Scientist: The target is a Clan AA aspartic protease from Sulfolobaceae: MNLDLEVEGVTVKFKIDSGFDGECLVSYDIFRSLPGEELEGPPVRLSDGNMYATMMKMVKIKFLGKEIYAICIANSFINKNLIGEKLLERLQIILDYKNLQVKDP

The starting nanobody, numbered sequentially along its chain, is: QVQLQESGGGLVQPGGSLRLSCIASGRTSSIYAMGWFRQVPGKERTFVSGIYWDTGDTYYVNSVKGRFTISRDRAKNTVYLQMNSLKPEDTAVYYCAARLSGEGKIYWGQGTQVTVSS

Structures and outcomes alike are computed, with no lab measurement behind them.

What does tyrosine in place of the binder's Asp54 do?

Colleague: It brings a large predicted loss. Asp54, in CDR2, has no steady contact with the target, yet the mutant cannot be placed reliably. The contacts don't explain why.

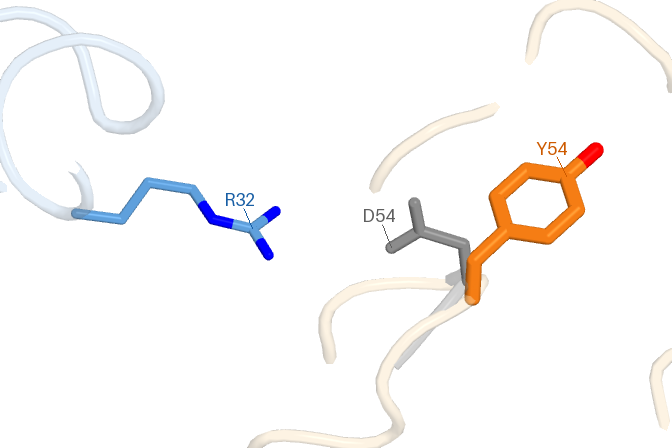
Tyrosine in place of Asp54 near target Arg32, overlaid on the earlier pose, with the old side chain gray, the new orange and target residues blue. Each close-up shows one of several predicted models, with close polar atoms joined by dashes; the discussion ignores those that don't recur across predictions.

Scientist: And valine in place of Gly50, also in CDR2?

Colleague: That ranks far worse. Glycine just grazes the target's Phe77, while valine presses against its Ser76 and Phe77. Elsewhere, binder Tyr32 stops packing against target Asp29, and hydrogen bonds to target Asn50 and Asn79 vanish. The extra bulk probably pushes the partners out of register.

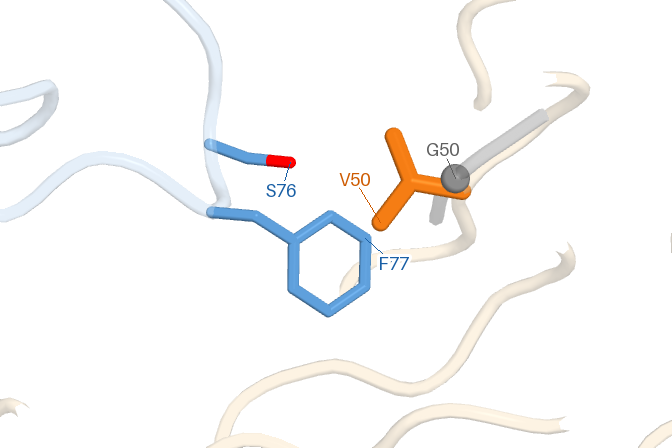
Valine in place of Gly50, with target Ser76 and Phe77.

Scientist: What about tryptophan in place of Asp54?

Colleague: Predicted affinity is much lower, and the binding mode is uncertain. Both aromatics fare badly here, so the loop may need a small or acidic residue despite the lack of steady contact.

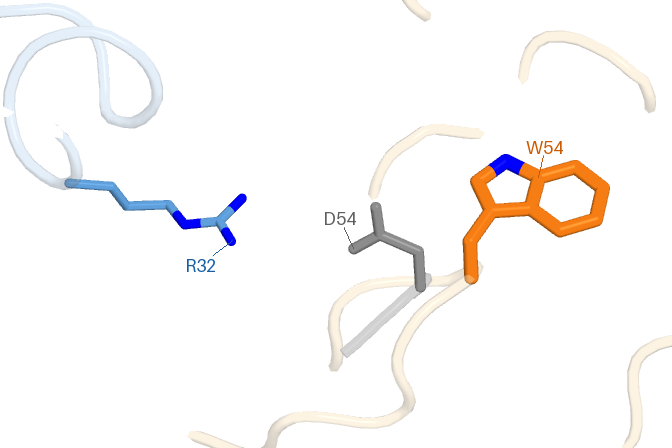
Tryptophan in place of Asp54, near target Arg32.

Scientist: In CDR3, isoleucine in place of Arg99?

Colleague: It comes out far behind in the prediction, with no dependable pose. Arginine lies against the target's Phe77 and Asn79. Its long stem and polar tip plausibly suit that aromatic and amide pair better than a short, branched hydrocarbon.

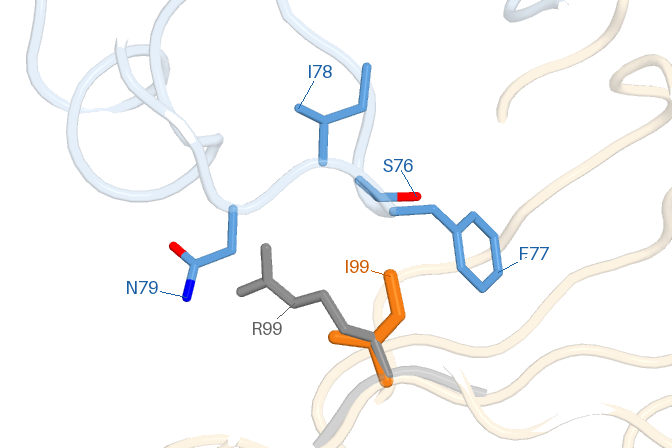
Isoleucine in place of Arg99, overlaid on the earlier pose beside target Ser76 to Asn79.

Scientist: How does tryptophan in place of Tyr32 in CDR1 fare?

Colleague: It is computed to be strongly unfavorable. Tyrosine rests against Tyr28 and Asp29 in a target helix and hydrogen-bonds to Asp29. The mutant has no trustworthy placement, perhaps because the larger ring cannot reproduce that fit.

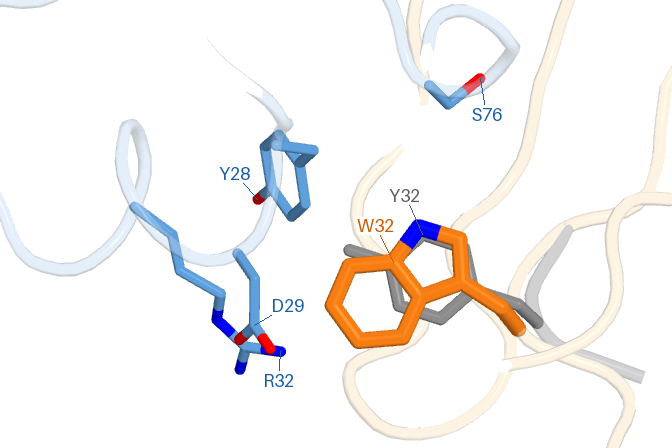
Tryptophan in place of Tyr32, with target Tyr28, Asp29, Arg32 and Ser76.

Scientist: Leucine in place of Ala97, at the base of CDR3?

Colleague: A large predicted loss, leaving the complex ill-defined. Alanine's methyl already meets the target's Phe77, so a longer side chain probably takes space the ring needs.

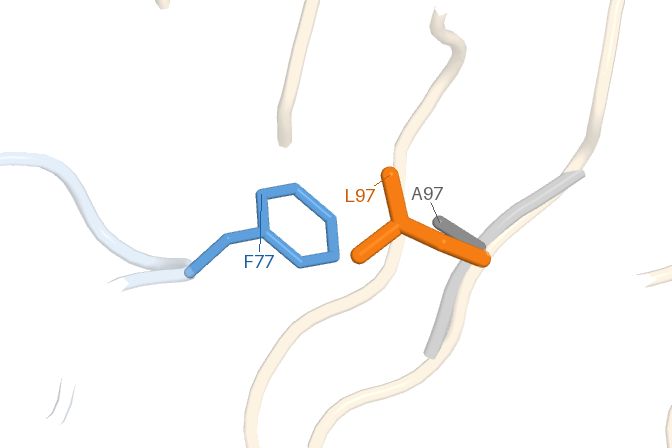
Leucine in place of Ala97, overlaid on the earlier pose by target Phe77.

Scientist: Valine in place of Arg99, with arginine in place of Ser101?

Colleague: The pair ranks far worse and yields no reliable complex. Ser101 has no lasting target contact, whereas Arg99 meets target Phe77 and Asn79. The result echoes isoleucine at 99, though either edit could contribute.

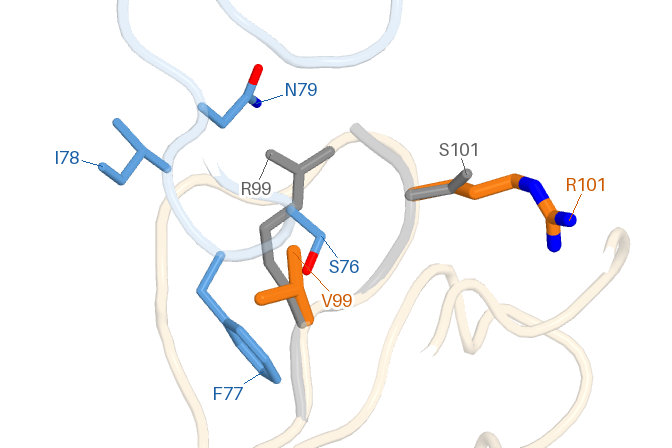
Valine in place of Arg99 and arginine in place of Ser101, overlaid on the earlier pose near target Ser76 to Asn79.

Scientist: Isoleucine in place of Gly35, plus valine in place of the binder's Tyr52?

Colleague: Predicted affinity falls steeply, and the pose is unresolved. Gly35, in CDR1, brushes target Phe77, while the CDR2 tyrosine leans on target Tyr28 and Ser76. Crowding at one site or lost aromatic packing at the other could be responsible.

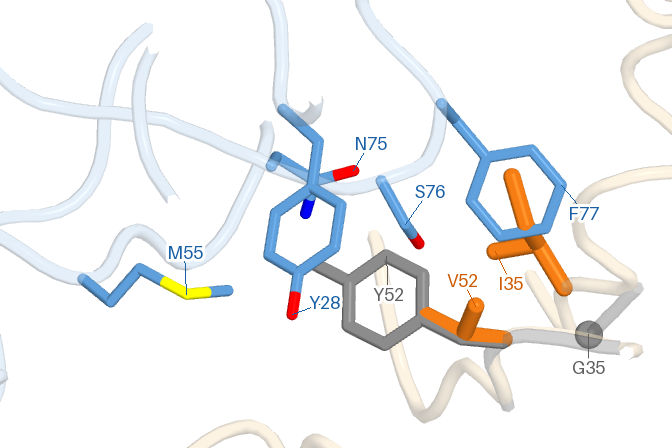
Isoleucine in place of Gly35 and valine in place of Tyr52, overlaid on the earlier pose near target Tyr28, Ser76 and Phe77.

Scientist: And tryptophan in place of Gly35, alone?

Colleague: It ranks far below the parent sequence, without a convincing placement. Glycine's light touch on target Phe77 may mean that its missing side chain makes room for the ring.

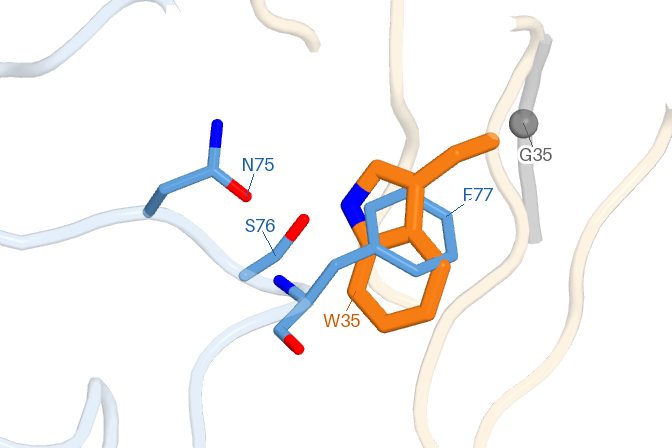
Tryptophan in place of Gly35, overlaid on the earlier pose by target Asn75, Ser76 and Phe77.

Scientist: Aspartate in place of Thr55, together with phenylalanine in place of Ile106?

Colleague: That is computed to be unfavorable, and the nanobody docks differently. In CDR3, Ile106 sits against target Tyr52 and Phe77; phenylalanine instead meets target Leu39, Met58 and Ile71. In CDR2, Thr55 skims target Arg32; aspartate forms a salt bridge with target Lys86 but lies near the like-charged Glu89. Neither edit can be singled out.

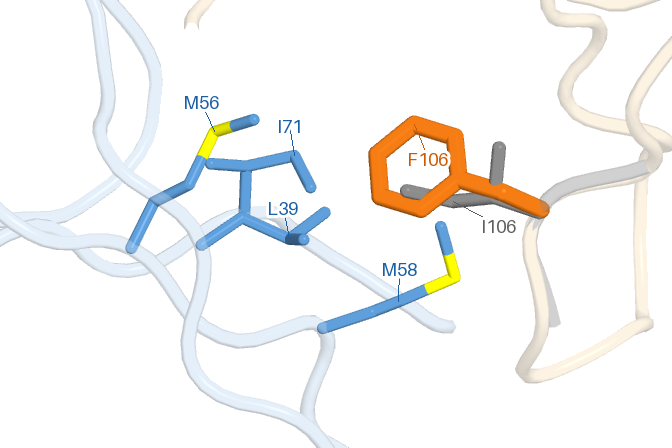
Phenylalanine in place of Ile106 with target Leu39, Met56, Met58 and Ile71, the old binder overlaid on the new pose.

Scientist: Isoleucine in place of Ala98, with tyrosine in place of Arg99?

Colleague: They come out far behind in the prediction, with the docking uncertain. Ala98 only grazes target Phe77, and Arg99 contacts both it and Asn79. Added bulk or the missing arginine could explain this.

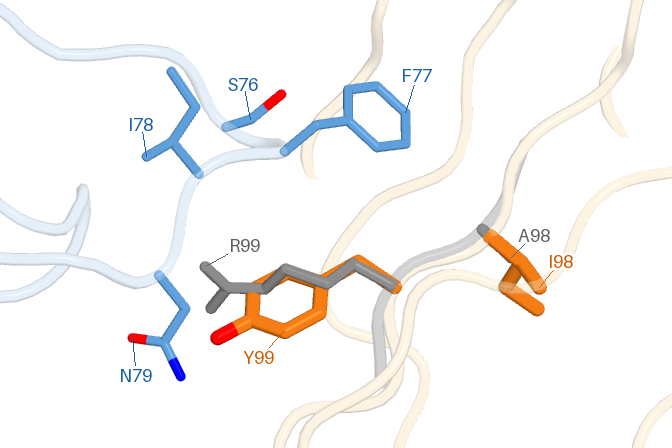
Isoleucine in place of Ala98 and tyrosine in place of Arg99, overlaid on the earlier pose near target Ser76 to Asn79.

Scientist: Leucine in place of Tyr32, and glutamate in place of Gly50?

Colleague: Together they give a large predicted loss. Leucine merely brushes target Asp29 and Ser76, giving up tyrosine's hydrogen bond and its packing against target Tyr28. Glutamate hydrogen-bonds to Ser76 and lies against Phe77, but binder Val61 loses target Ala53. As with valine, new contacts at position 50 need not mean a better fit.

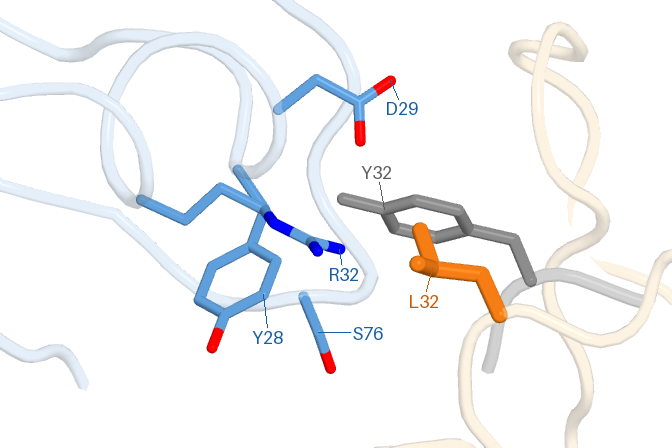
Leucine in place of Tyr32, with target Tyr28, Asp29, Arg32 and Ser76.

Scientist: Proline in place of Ile106?

Colleague: Predicted affinity is far lower. Isoleucine spans the target's Tyr52 and Phe77, while proline scarcely reaches Phe77. That suggests lost hydrophobic packing, and proline may also distort the backbone.

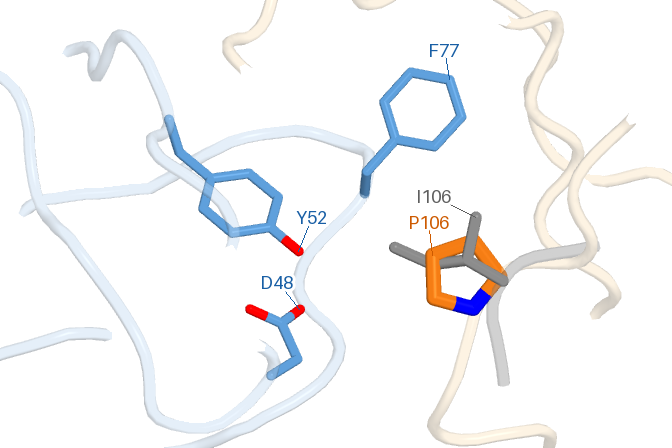
Proline in place of Ile106, with target Asp48, Tyr52 and Phe77.

Scientist: Phenylalanine in place of Ala97, plus methionine in place of Ile106?

Colleague: This mutant ranks far worse and has no settled pose. Both original residues contact target Phe77. Crowding at 97 would fit the leucine result, but methionine's share is unknown.

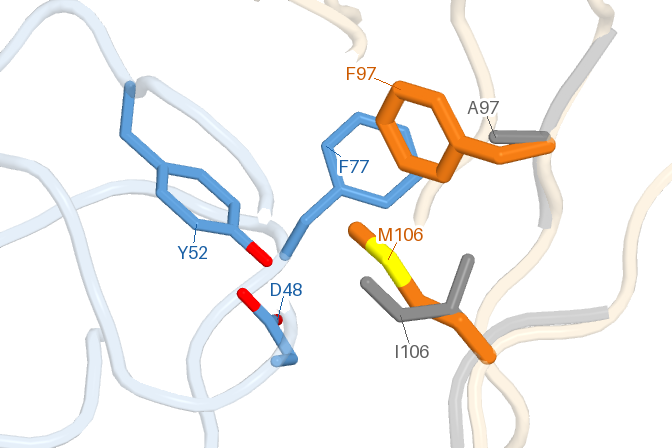
Phenylalanine in place of Ala97 and methionine in place of Ile106, overlaid on the earlier pose near target Tyr52 and Phe77.

Scientist: Serine in place of Thr55, with histidine in place of Arg99?

Colleague: The combination is computed to be very unfavorable, with no credible placement. Thr55 has only slight contact with target Arg32. I suspect histidine cannot match arginine's reach along target Phe77 and Asn79, though it isn't tested alone.

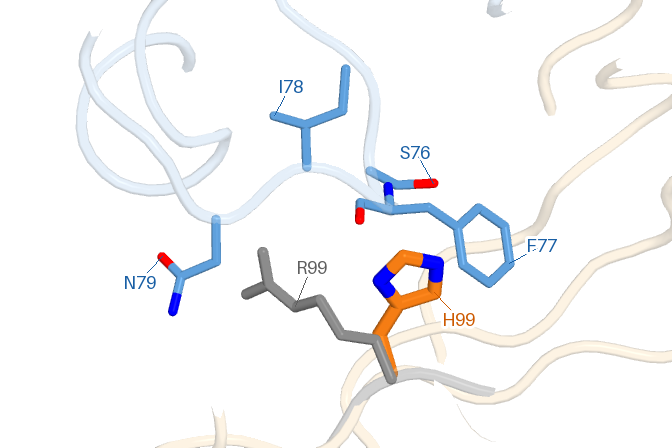
Histidine in place of Arg99, overlaid on the earlier pose beside target Ser76 to Asn79.

Scientist: Serine in place of Gly104, and threonine in place of Lys105?

Colleague: That is a predicted gain, and this CDR3 mutant becomes the parent sequence. Glycine only brushes target Asn79, whereas serine hydrogen-bonds to its backbone. Position 105 has no steady contact either way. The new bond is a plausible cause, but the edits aren't separated.

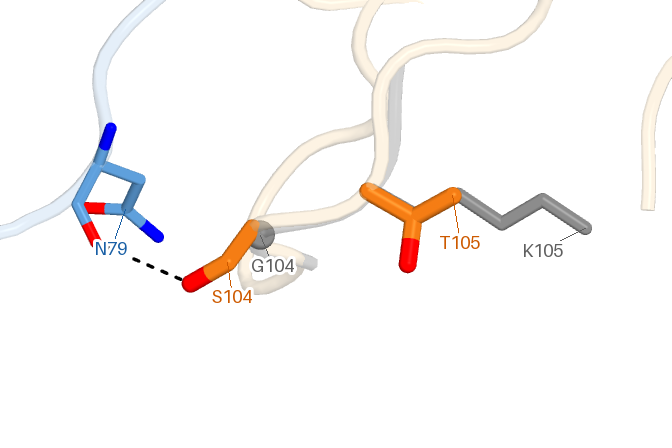
Serine in place of Gly104 and threonine in place of Lys105, with target Asn79.

Scientist: Leucine in place of Tyr59 in CDR2?

Colleague: It comes out ahead in the prediction and is carried into the parent sequence. Leucine keeps tyrosine's packing against target Ala53, Thr54 and Met55, while dropping a hydrogen bond to the Thr54 backbone. Meanwhile, binder Tyr32 gains a hydrogen bond to the target's Asp29 backbone, binder Ala33 meets target Ser76, and binder Phe37 meets target Asn50. The smaller hydrophobic side chain may let the whole face settle closer.

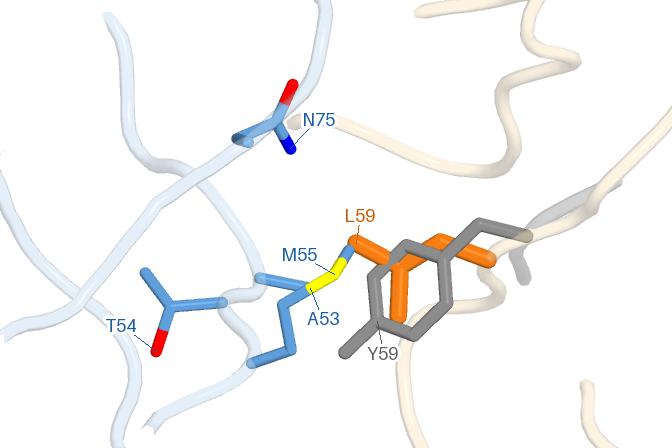
Leucine in place of Tyr59, with target Ala53, Thr54, Met55 and Asn75.

Scientist: Valine in place of Gly35, with aspartate in place of Thr55?

Colleague: Predicted affinity drops sharply, and the pose becomes unreliable. The originals lightly touch target Phe77 and Arg32, respectively. Crowding of Phe77 would fit the other Gly35 mutants, although aspartate may contribute.

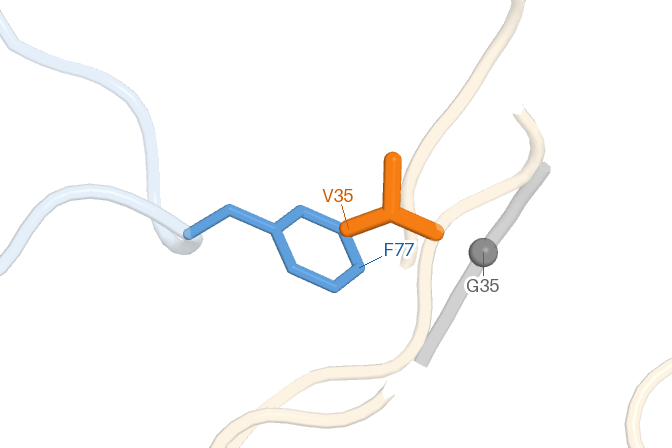
Valine in place of Gly35, overlaid on the earlier pose by target Phe77.

Scientist: Phenylalanine in place of Met34 in CDR1?

Colleague: It ranks about level, so the parent sequence stays. Either residue makes only glancing contact with target Phe77, so the ring appears to add little.

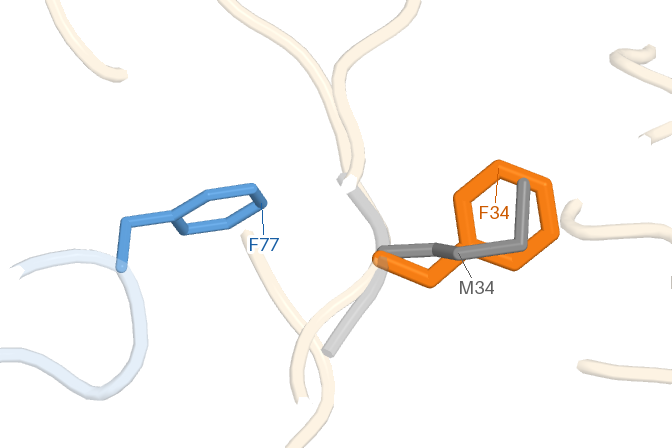
Phenylalanine in place of Met34, with target Phe77.

Scientist: Which design is best overall?

Colleague: The one with Leu59, Ser104 and Thr105, which ranks far better than the start and has a confidently predicted interface: QVQLQESGGGLVQPGGSLRLSCIASGRTSSIYAMGWFRQVPGKERTFVSGIYWDTGDTLYVNSVKGRFTISRDRAKNTVYLQMNSLKPEDTAVYYCAARLSGESTIYWGQGTQVTVSS

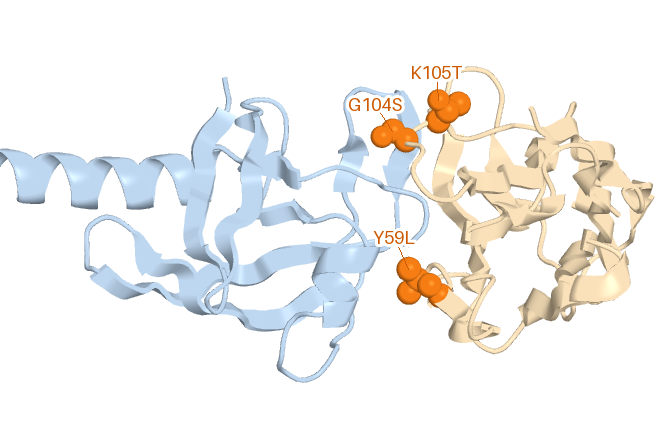
The final complex, target pale blue and binder pale orange, with side chains that differ from the start as orange spheres.

Scientist: What does this target want from a binder?

Colleague: The predictions favor a snug pocket for its Phe77, lined by the binder's Phe37, Phe47, Arg99 and Ile106, with Gly35, Gly50 and Ala97 kept small. At the target's helix, they favor tyrosines at binder positions 32 and 52, which both pack and hydrogen-bond. Leucine at 59 suits target Ala53 to Met55, and target Asn79 takes hydrogen bonds from the binder's Glu103 backbone and Ser104.

The unedited framework also carries the modelled interface: binder Arg45 and Phe47 pair backbone to backbone with target Met51, while binder Glu44 and Lys65 form salt bridges with target Arg45 and Glu40.

The predictions argue against extra bulk around Phe77, aromatics at binder position 54, proline at 106, and replacing the binder's Tyr32 or Arg99.